Scientist: The target is Ribonuclease HII from Nitrososphaerota, possibly one domain of it.

Target sequence: MSRLSRVVGVDEAGRGAVIGPLVVAGIAVSEDMIPRLEEAGVKDSKKLTRKRREELYKWLTSTGVENRFELIEPERVDIYTRRRGGPGINTLEIEAIVSLAEVLRPDVMIVDSPSKNTESIRSKISQHLAGVRVICQCHADEEYPVVAAASIVAKVIRDAALSDLAKTLGDIGSGYPSDPRTLAFLHRLVRQKGLTDVVRRSWRTVDRVMPTLGEYLGLEDSSGEG

Starting binder, an 81-residue minibinder: QRYKDFSPKEMKRLALLLKEYFKENNIDLDIEKFRLRSSLPDPGGILHVELKDEKGNTVNVTLKYDSKGRLQLKAVKIKVQ

Colleague: Nothing here has been measured in a lab: the structures are predicted, and each effect is called from the structure prediction model's own score for the interface.

Scientist: The first round has one substitution, R70K, on the binder's strand 4. What does R70 touch?

Colleague: Nothing on the target steadily. Predicted affinity is essentially unchanged, so the starting design remains the reference. K70 makes no steady contact either, though the binder's R2 gains a salt bridge with the target's D197. Positive charge is kept at a site away from the interface, which probably explains the tie.

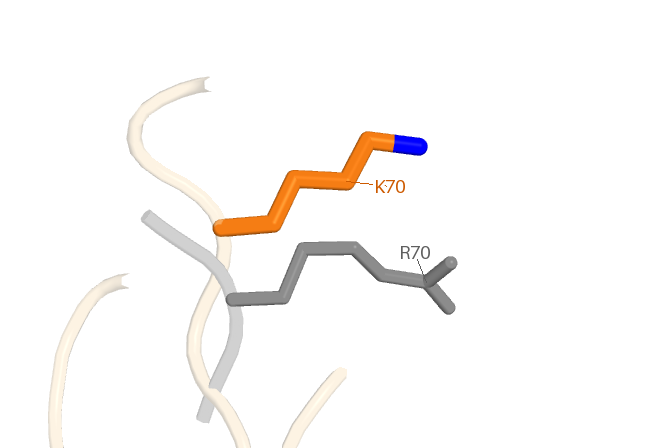
Close-up of R70K, with the old side chain gray, the new one orange and the target blue; no target residue is close enough to be drawn. These views use one predicted model apiece and draw its polar contacts as dashes; some don't hold up in repeat predictions, and the text doesn't count them.

Scientist: Next, D5E, A15Q and R35K together. In the reference, D5 forms a salt bridge with the target's R201, A15 in helix 1 packs against L213 and L217, and R35 on strand 1 packs on T212 and hydrogen-bonds to the backbone of M210.

Colleague: By the model, this version is far less likely to bind, and the reference stays. The predicted placement is too uncertain for any new contacts to be read. All three sites touch the target, so the blame can't be divided.

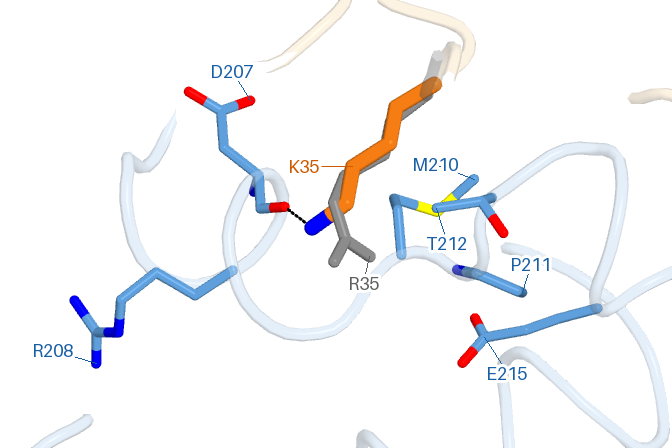
Close-up of R35K, with the target's D207, R208, M210, P211, T212 and E215.

Scientist: Y3L, then. Y3 sits in the binder's first loop, against the target's R84 and R201. Does losing the aromatic ring matter?

Colleague: Not noticeably: the design ranks level with the reference, which is kept. L3 still packs on R84 but no longer on R201. A smaller nonpolar side chain seems to be enough here.

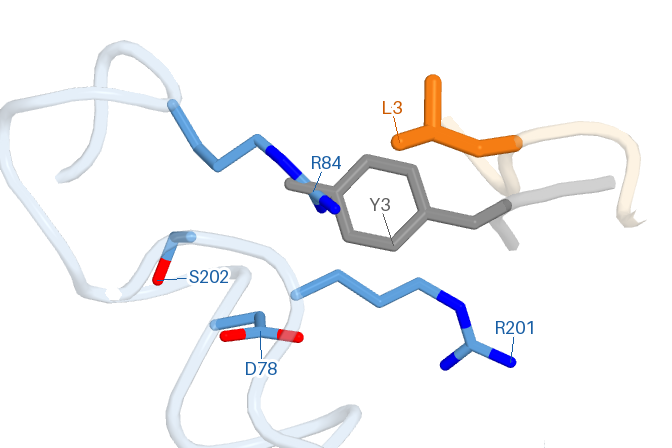
Close-up of Y3L, with the target's D78, R84, R201 and S202.

Scientist: D5N comes alone this round. It removes the charge that pairs with the target's R201.

Colleague: Predicted affinity is higher, and D5N is carried into the new reference. The salt bridge goes, but N5 packs on the target's L195 and its side chain hydrogen-bonds to that residue's backbone. The backbone of the binder's K4 also hydrogen-bonds to R201. A neutral, polar side chain probably suits this stretch of target loop better than a charged one.

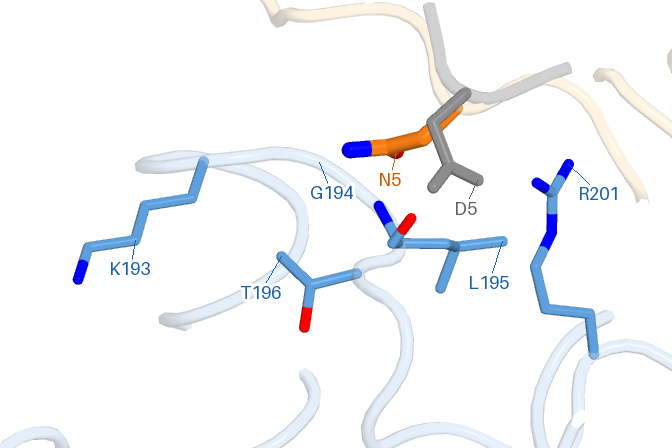
Close-up of D5N, with the target's K193, G194, L195, T196 and R201.

Scientist: L16Y puts a larger, aromatic side chain in helix 1. L16 packs on the target's L217.

Colleague: The model sees no real difference, so the reference holds. Y16 only grazes L217. The contact was a single one to begin with, so weakening it may cost little.

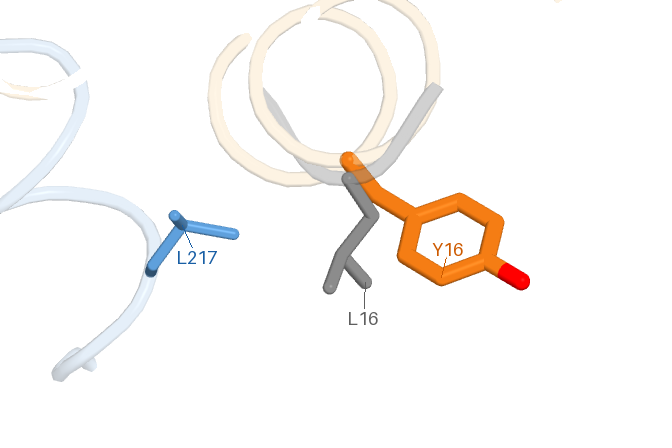
Close-up of L16Y, with the target's L217.

Scientist: And K9Q, also in helix 1? K9 has no steady contact with the target.

Colleague: It's a tie again, and K9 stays. Q9 lightly touches the target's D221 and S222. Contacts that slight, made by an uncharged side chain, probably add little.

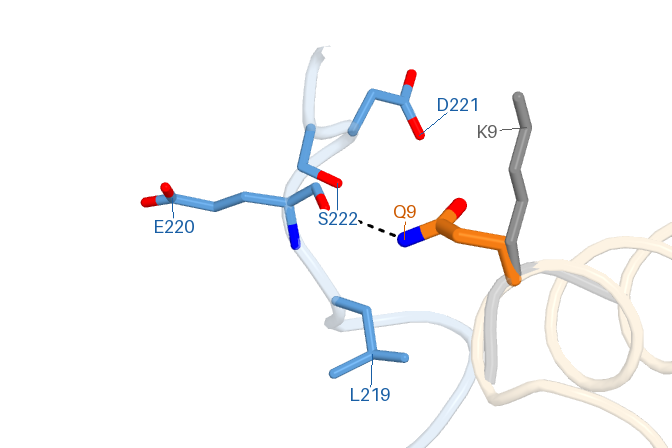
Close-up of K9Q, with the target's L219, E220, D221 and S222.

Scientist: The next round combines Y3V, E32I and L36N. Y3 now packs on the target's D78, R84 and R201. E32 has backbone hydrogen bonds with T212 and G214 and packs on G214 and L217. L36, on strand 1, packs on M210.

Colleague: The trio ranks lower than the reference and is dropped. V3 reaches only R201, I32 keeps both backbone hydrogen bonds but loses L217, and N36 just brushes R201 and M210. Lost nonpolar packing may contribute, but the three effects can't be separated.

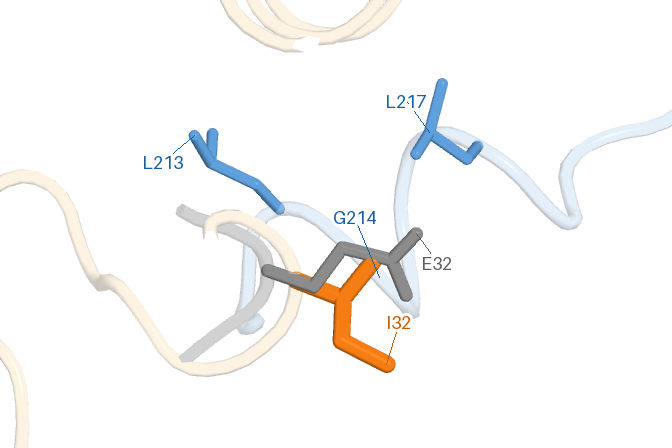
Close-up of E32I, with the target's L213, G214 and L217.

Scientist: Position 36 again, by itself: L36E. That swaps a nonpolar side chain resting on the target's M210 for a negative one.

Colleague: This one is more likely to bind, by the model, and becomes the new reference with D5N still in place. E36 keeps the packing on M210 and adds a salt bridge with the target's R201. The binder's N5 shifts its hydrogen bond from the backbone of L195 to that of T196. The likely reason is opposite charges meeting at R201.

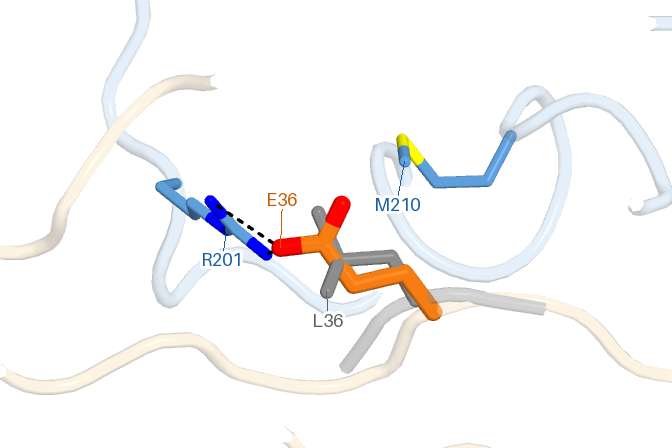
Close-up of L36E, with the target's R201 and M210.

Scientist: A15M gives helix 1 a longer nonpolar side chain where A15 packs on the target's L213 and L217. Does the extra bulk help?

Colleague: No, its predicted affinity is lower, and A15 stays. M15 touches the same two leucines, but nearby the binder's K12 loses its hydrogen bond to the backbone of L219, and E32 loses its packing on L217. N5 moves back to L195. The larger side chain probably crowds a tight spot.

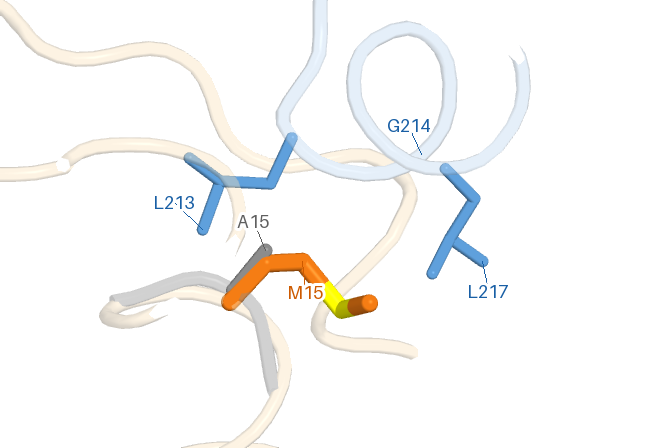
Close-up of A15M, with the target's L213, G214 and L217.

Scientist: Now K12R, E32Q and L51M together. K12 packs on the target's Y216 and L217, hydrogen-bonds to the backbone of L219 and pairs with D221. E32 is as before, and L51 on strand 2 packs on L213.

Colleague: They leave the ranking about where it was, so none is adopted. R12 packs on Y216 and E220, forms its salt bridge with E220 instead, and hydrogen-bonds to the backbone of L217. Q32 and M51 keep the old contacts, while N5 returns to L195. Each new side chain resembles the old one in size, and position 12 stays positive, which fits a tie.

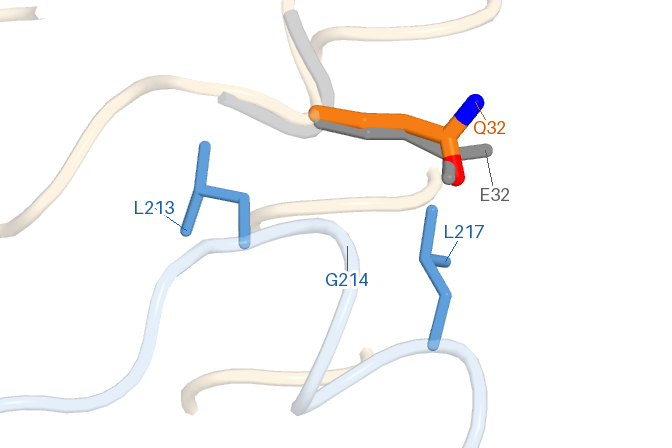
Close-up of E32Q, with the target's L213, G214 and L217.

Scientist: Q1M, E36L and R37K arrive together. Q1 offers a backbone hydrogen bond to the target's R84, E36 holds R201 and M210, and R37 packs on D207.

Colleague: The combination is less likely to bind, by the model, so the reference is unchanged. M1 has no steady contact, L36 keeps M210 but not the salt bridge, and K37 scarcely reaches D207. The binder's S39 gains a hydrogen bond to R201, and N5 is back on L195. Losing the negative charge at 36 is a plausible cause, though the others may share it.

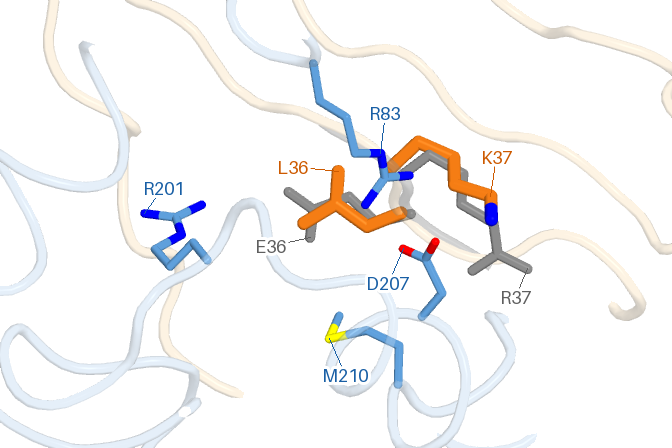
Close-up of R37K and E36L, with the target's R83, R201, D207 and M210.

Scientist: Three in helix 1: K12F, A15L and L16M. K12 and A15 have the contacts already described, and L16 packs on L217.

Colleague: The model ranks this set lower, and it goes no further. F12 still packs on Y216 and L217 but has neither the hydrogen bond to L219 nor the salt bridge with D221. L15 keeps both leucines, M16 hardly meets L217, and E32 loses L217. Phenylalanine can't replace lysine's charge, which may matter, but nothing here isolates it.

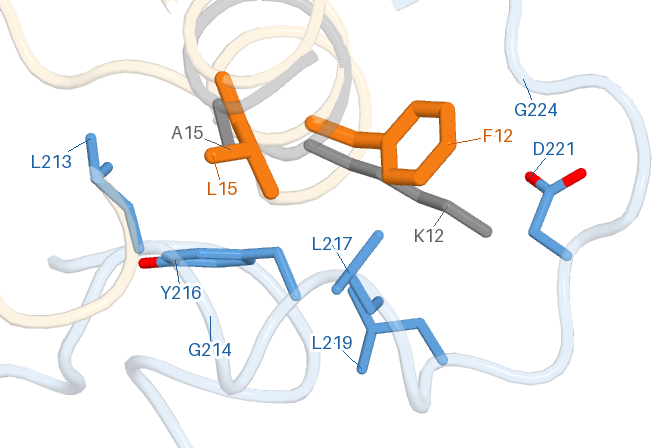
Close-up of K12F and A15L, with the target's L213, G214, Y216, L217, L219, D221 and G224.

Scientist: P8R is next. P8, in helix 1, packs on the target's R191, Q192, K193 and Y216.

Colleague: Predicted affinity drops sharply, so P8 is retained. R8 does gain hydrogen bonds to the backbone of R191 and Q192, and it packs on Q192, Y216 and L219. However, N5 loses its hydrogen bond to T196. Adding positive charge beside the target's R191 and K193 is probably unfavorable.

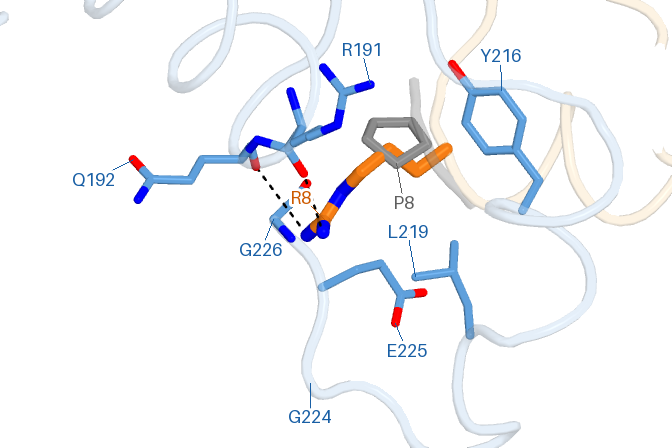
Close-up of P8R, with the target's R191, Q192, Y216, L219, G224, E225 and G226.

Scientist: L16R, S39A and P41I form the next set. L16 packs on L217, S39 just touches R201, and P41 has no steady contact.

Colleague: Together they rank higher, and all three join D5N and L36E in the new reference. The contacts don't explain it: R16 and A39 only skim L217 and R201, I41 touches nothing steadily, and the binder's R2 even loses its packing on E75. Which substitution helps remains unknown.

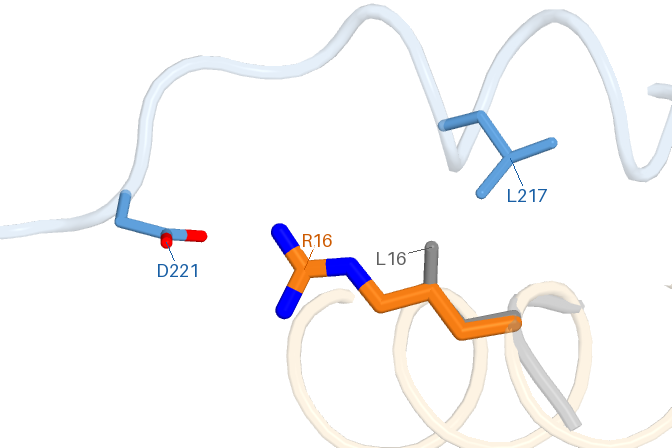
Close-up of L16R, with the target's L217 and D221.

Scientist: What about K12R, L18I and E36L? K12 and E36 both hold salt bridges, with D221 and R201, while L18 only grazes L213.

Colleague: The result is a lower rank, and the reference stands. R12 packs on Y216 and L219 without a salt bridge, I18 still grazes L213, and L36 keeps only M210. Elsewhere, P8 loses Y216, R35 loses a salt bridge with the target's E215, and R37 comes near the like-charged R83. Lost charge pairing is a reasonable suspect, but the set can't be split.

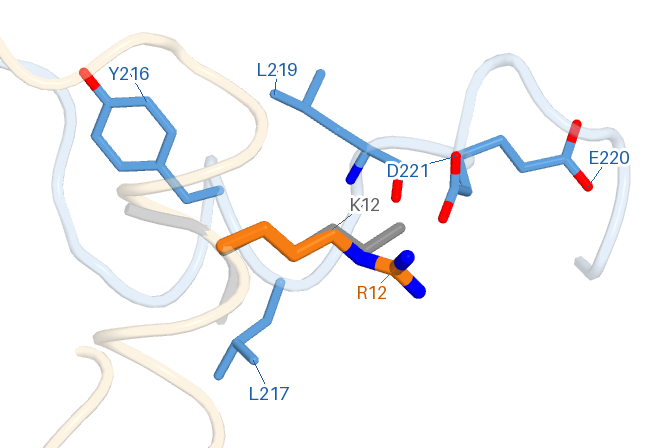
Close-up of K12R, with the target's Y216, L217, L219, E220 and D221.

Scientist: E32V, alone: a nonpolar side chain replaces a charged one at the loop site with backbone hydrogen bonds to T212 and G214.

Colleague: The ranking barely moves, so E32 stays. V32 keeps the backbone hydrogen bond with G214 and packs on it, but loses T212 and L217. The salt bridges from K12 to D221 and from R35 to E215 also vanish. Since the charge at 32 pairs with nothing on the target, losing it may matter little; why the other losses don't show is unclear.

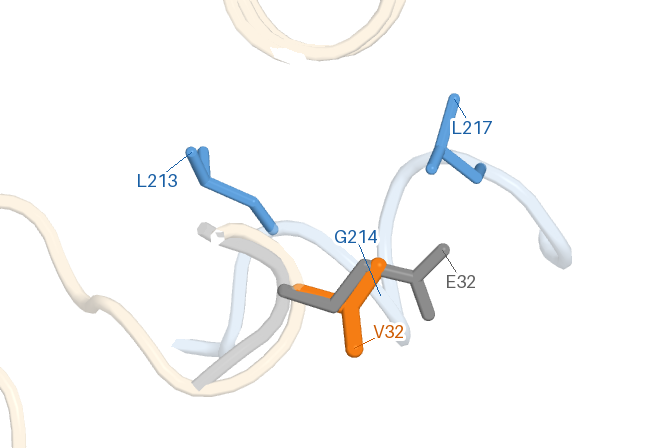
Close-up of E32V, with the target's L213, G214 and L217.

Scientist: Which design finishes best?

Colleague: The reference carrying D5N, L36E, L16R, S39A and P41I. It ranks far higher than the start, and its predicted interface is confident.

Final binder: QRYKNFSPKEMKRLARLLKEYFKENNIDLDIEKFRERSALIDPGGILHVELKDEKGNTVNVTLKYDSKGRLQLKAVKIKVQ

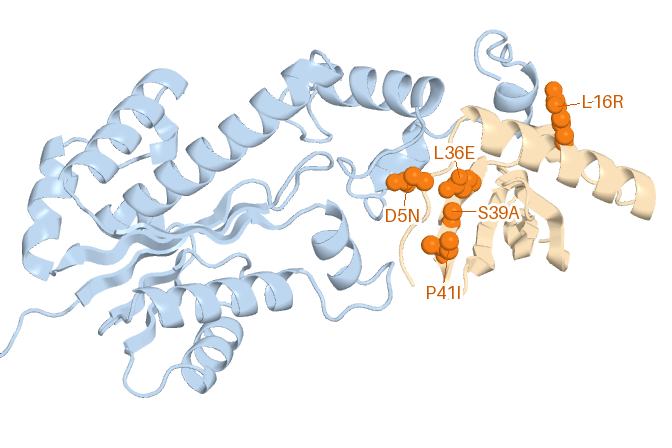
The whole final complex, target pale blue and binder pale orange, with the side chains that differ from the start as orange spheres.

Scientist: So what does this target want from a binder?

Colleague: The predictions favor a negative side chain at 36, facing the target's R201; L36E is the clearest case, and every set that removes E36 ranks lower. At 5 they favor neutral, polar asparagine, which can hydrogen-bond to the loop backbone at L195 or T196.

Helix 1 needs a close fit. Alanine suits 15, against L213 and L217: methionine alone ranks lower, and leucine and glutamine appear only in sets that do worse. Proline suits 8, where arginine is strongly disfavored beside R191 and K193. A positive residue looks sensible at 12, near D221 and E220, though that evidence comes only from mixed sets.

Scientist: And where is there freedom?

Colleague: Position 3 accepts leucine, and 32 accepts valine, perhaps because its backbone does much of the work. Positions 9 and 70 tolerate their single substitutions. At 16, on the edge, tyrosine ties, and arginine appears in a set that gains. R35 and R37 are best left alone, since lysine at either appears only in sets that rank lower, but neither is tested by itself. The main things to avoid are bulk at 15, added positive charge at 8 and loss of the negative charge at 36.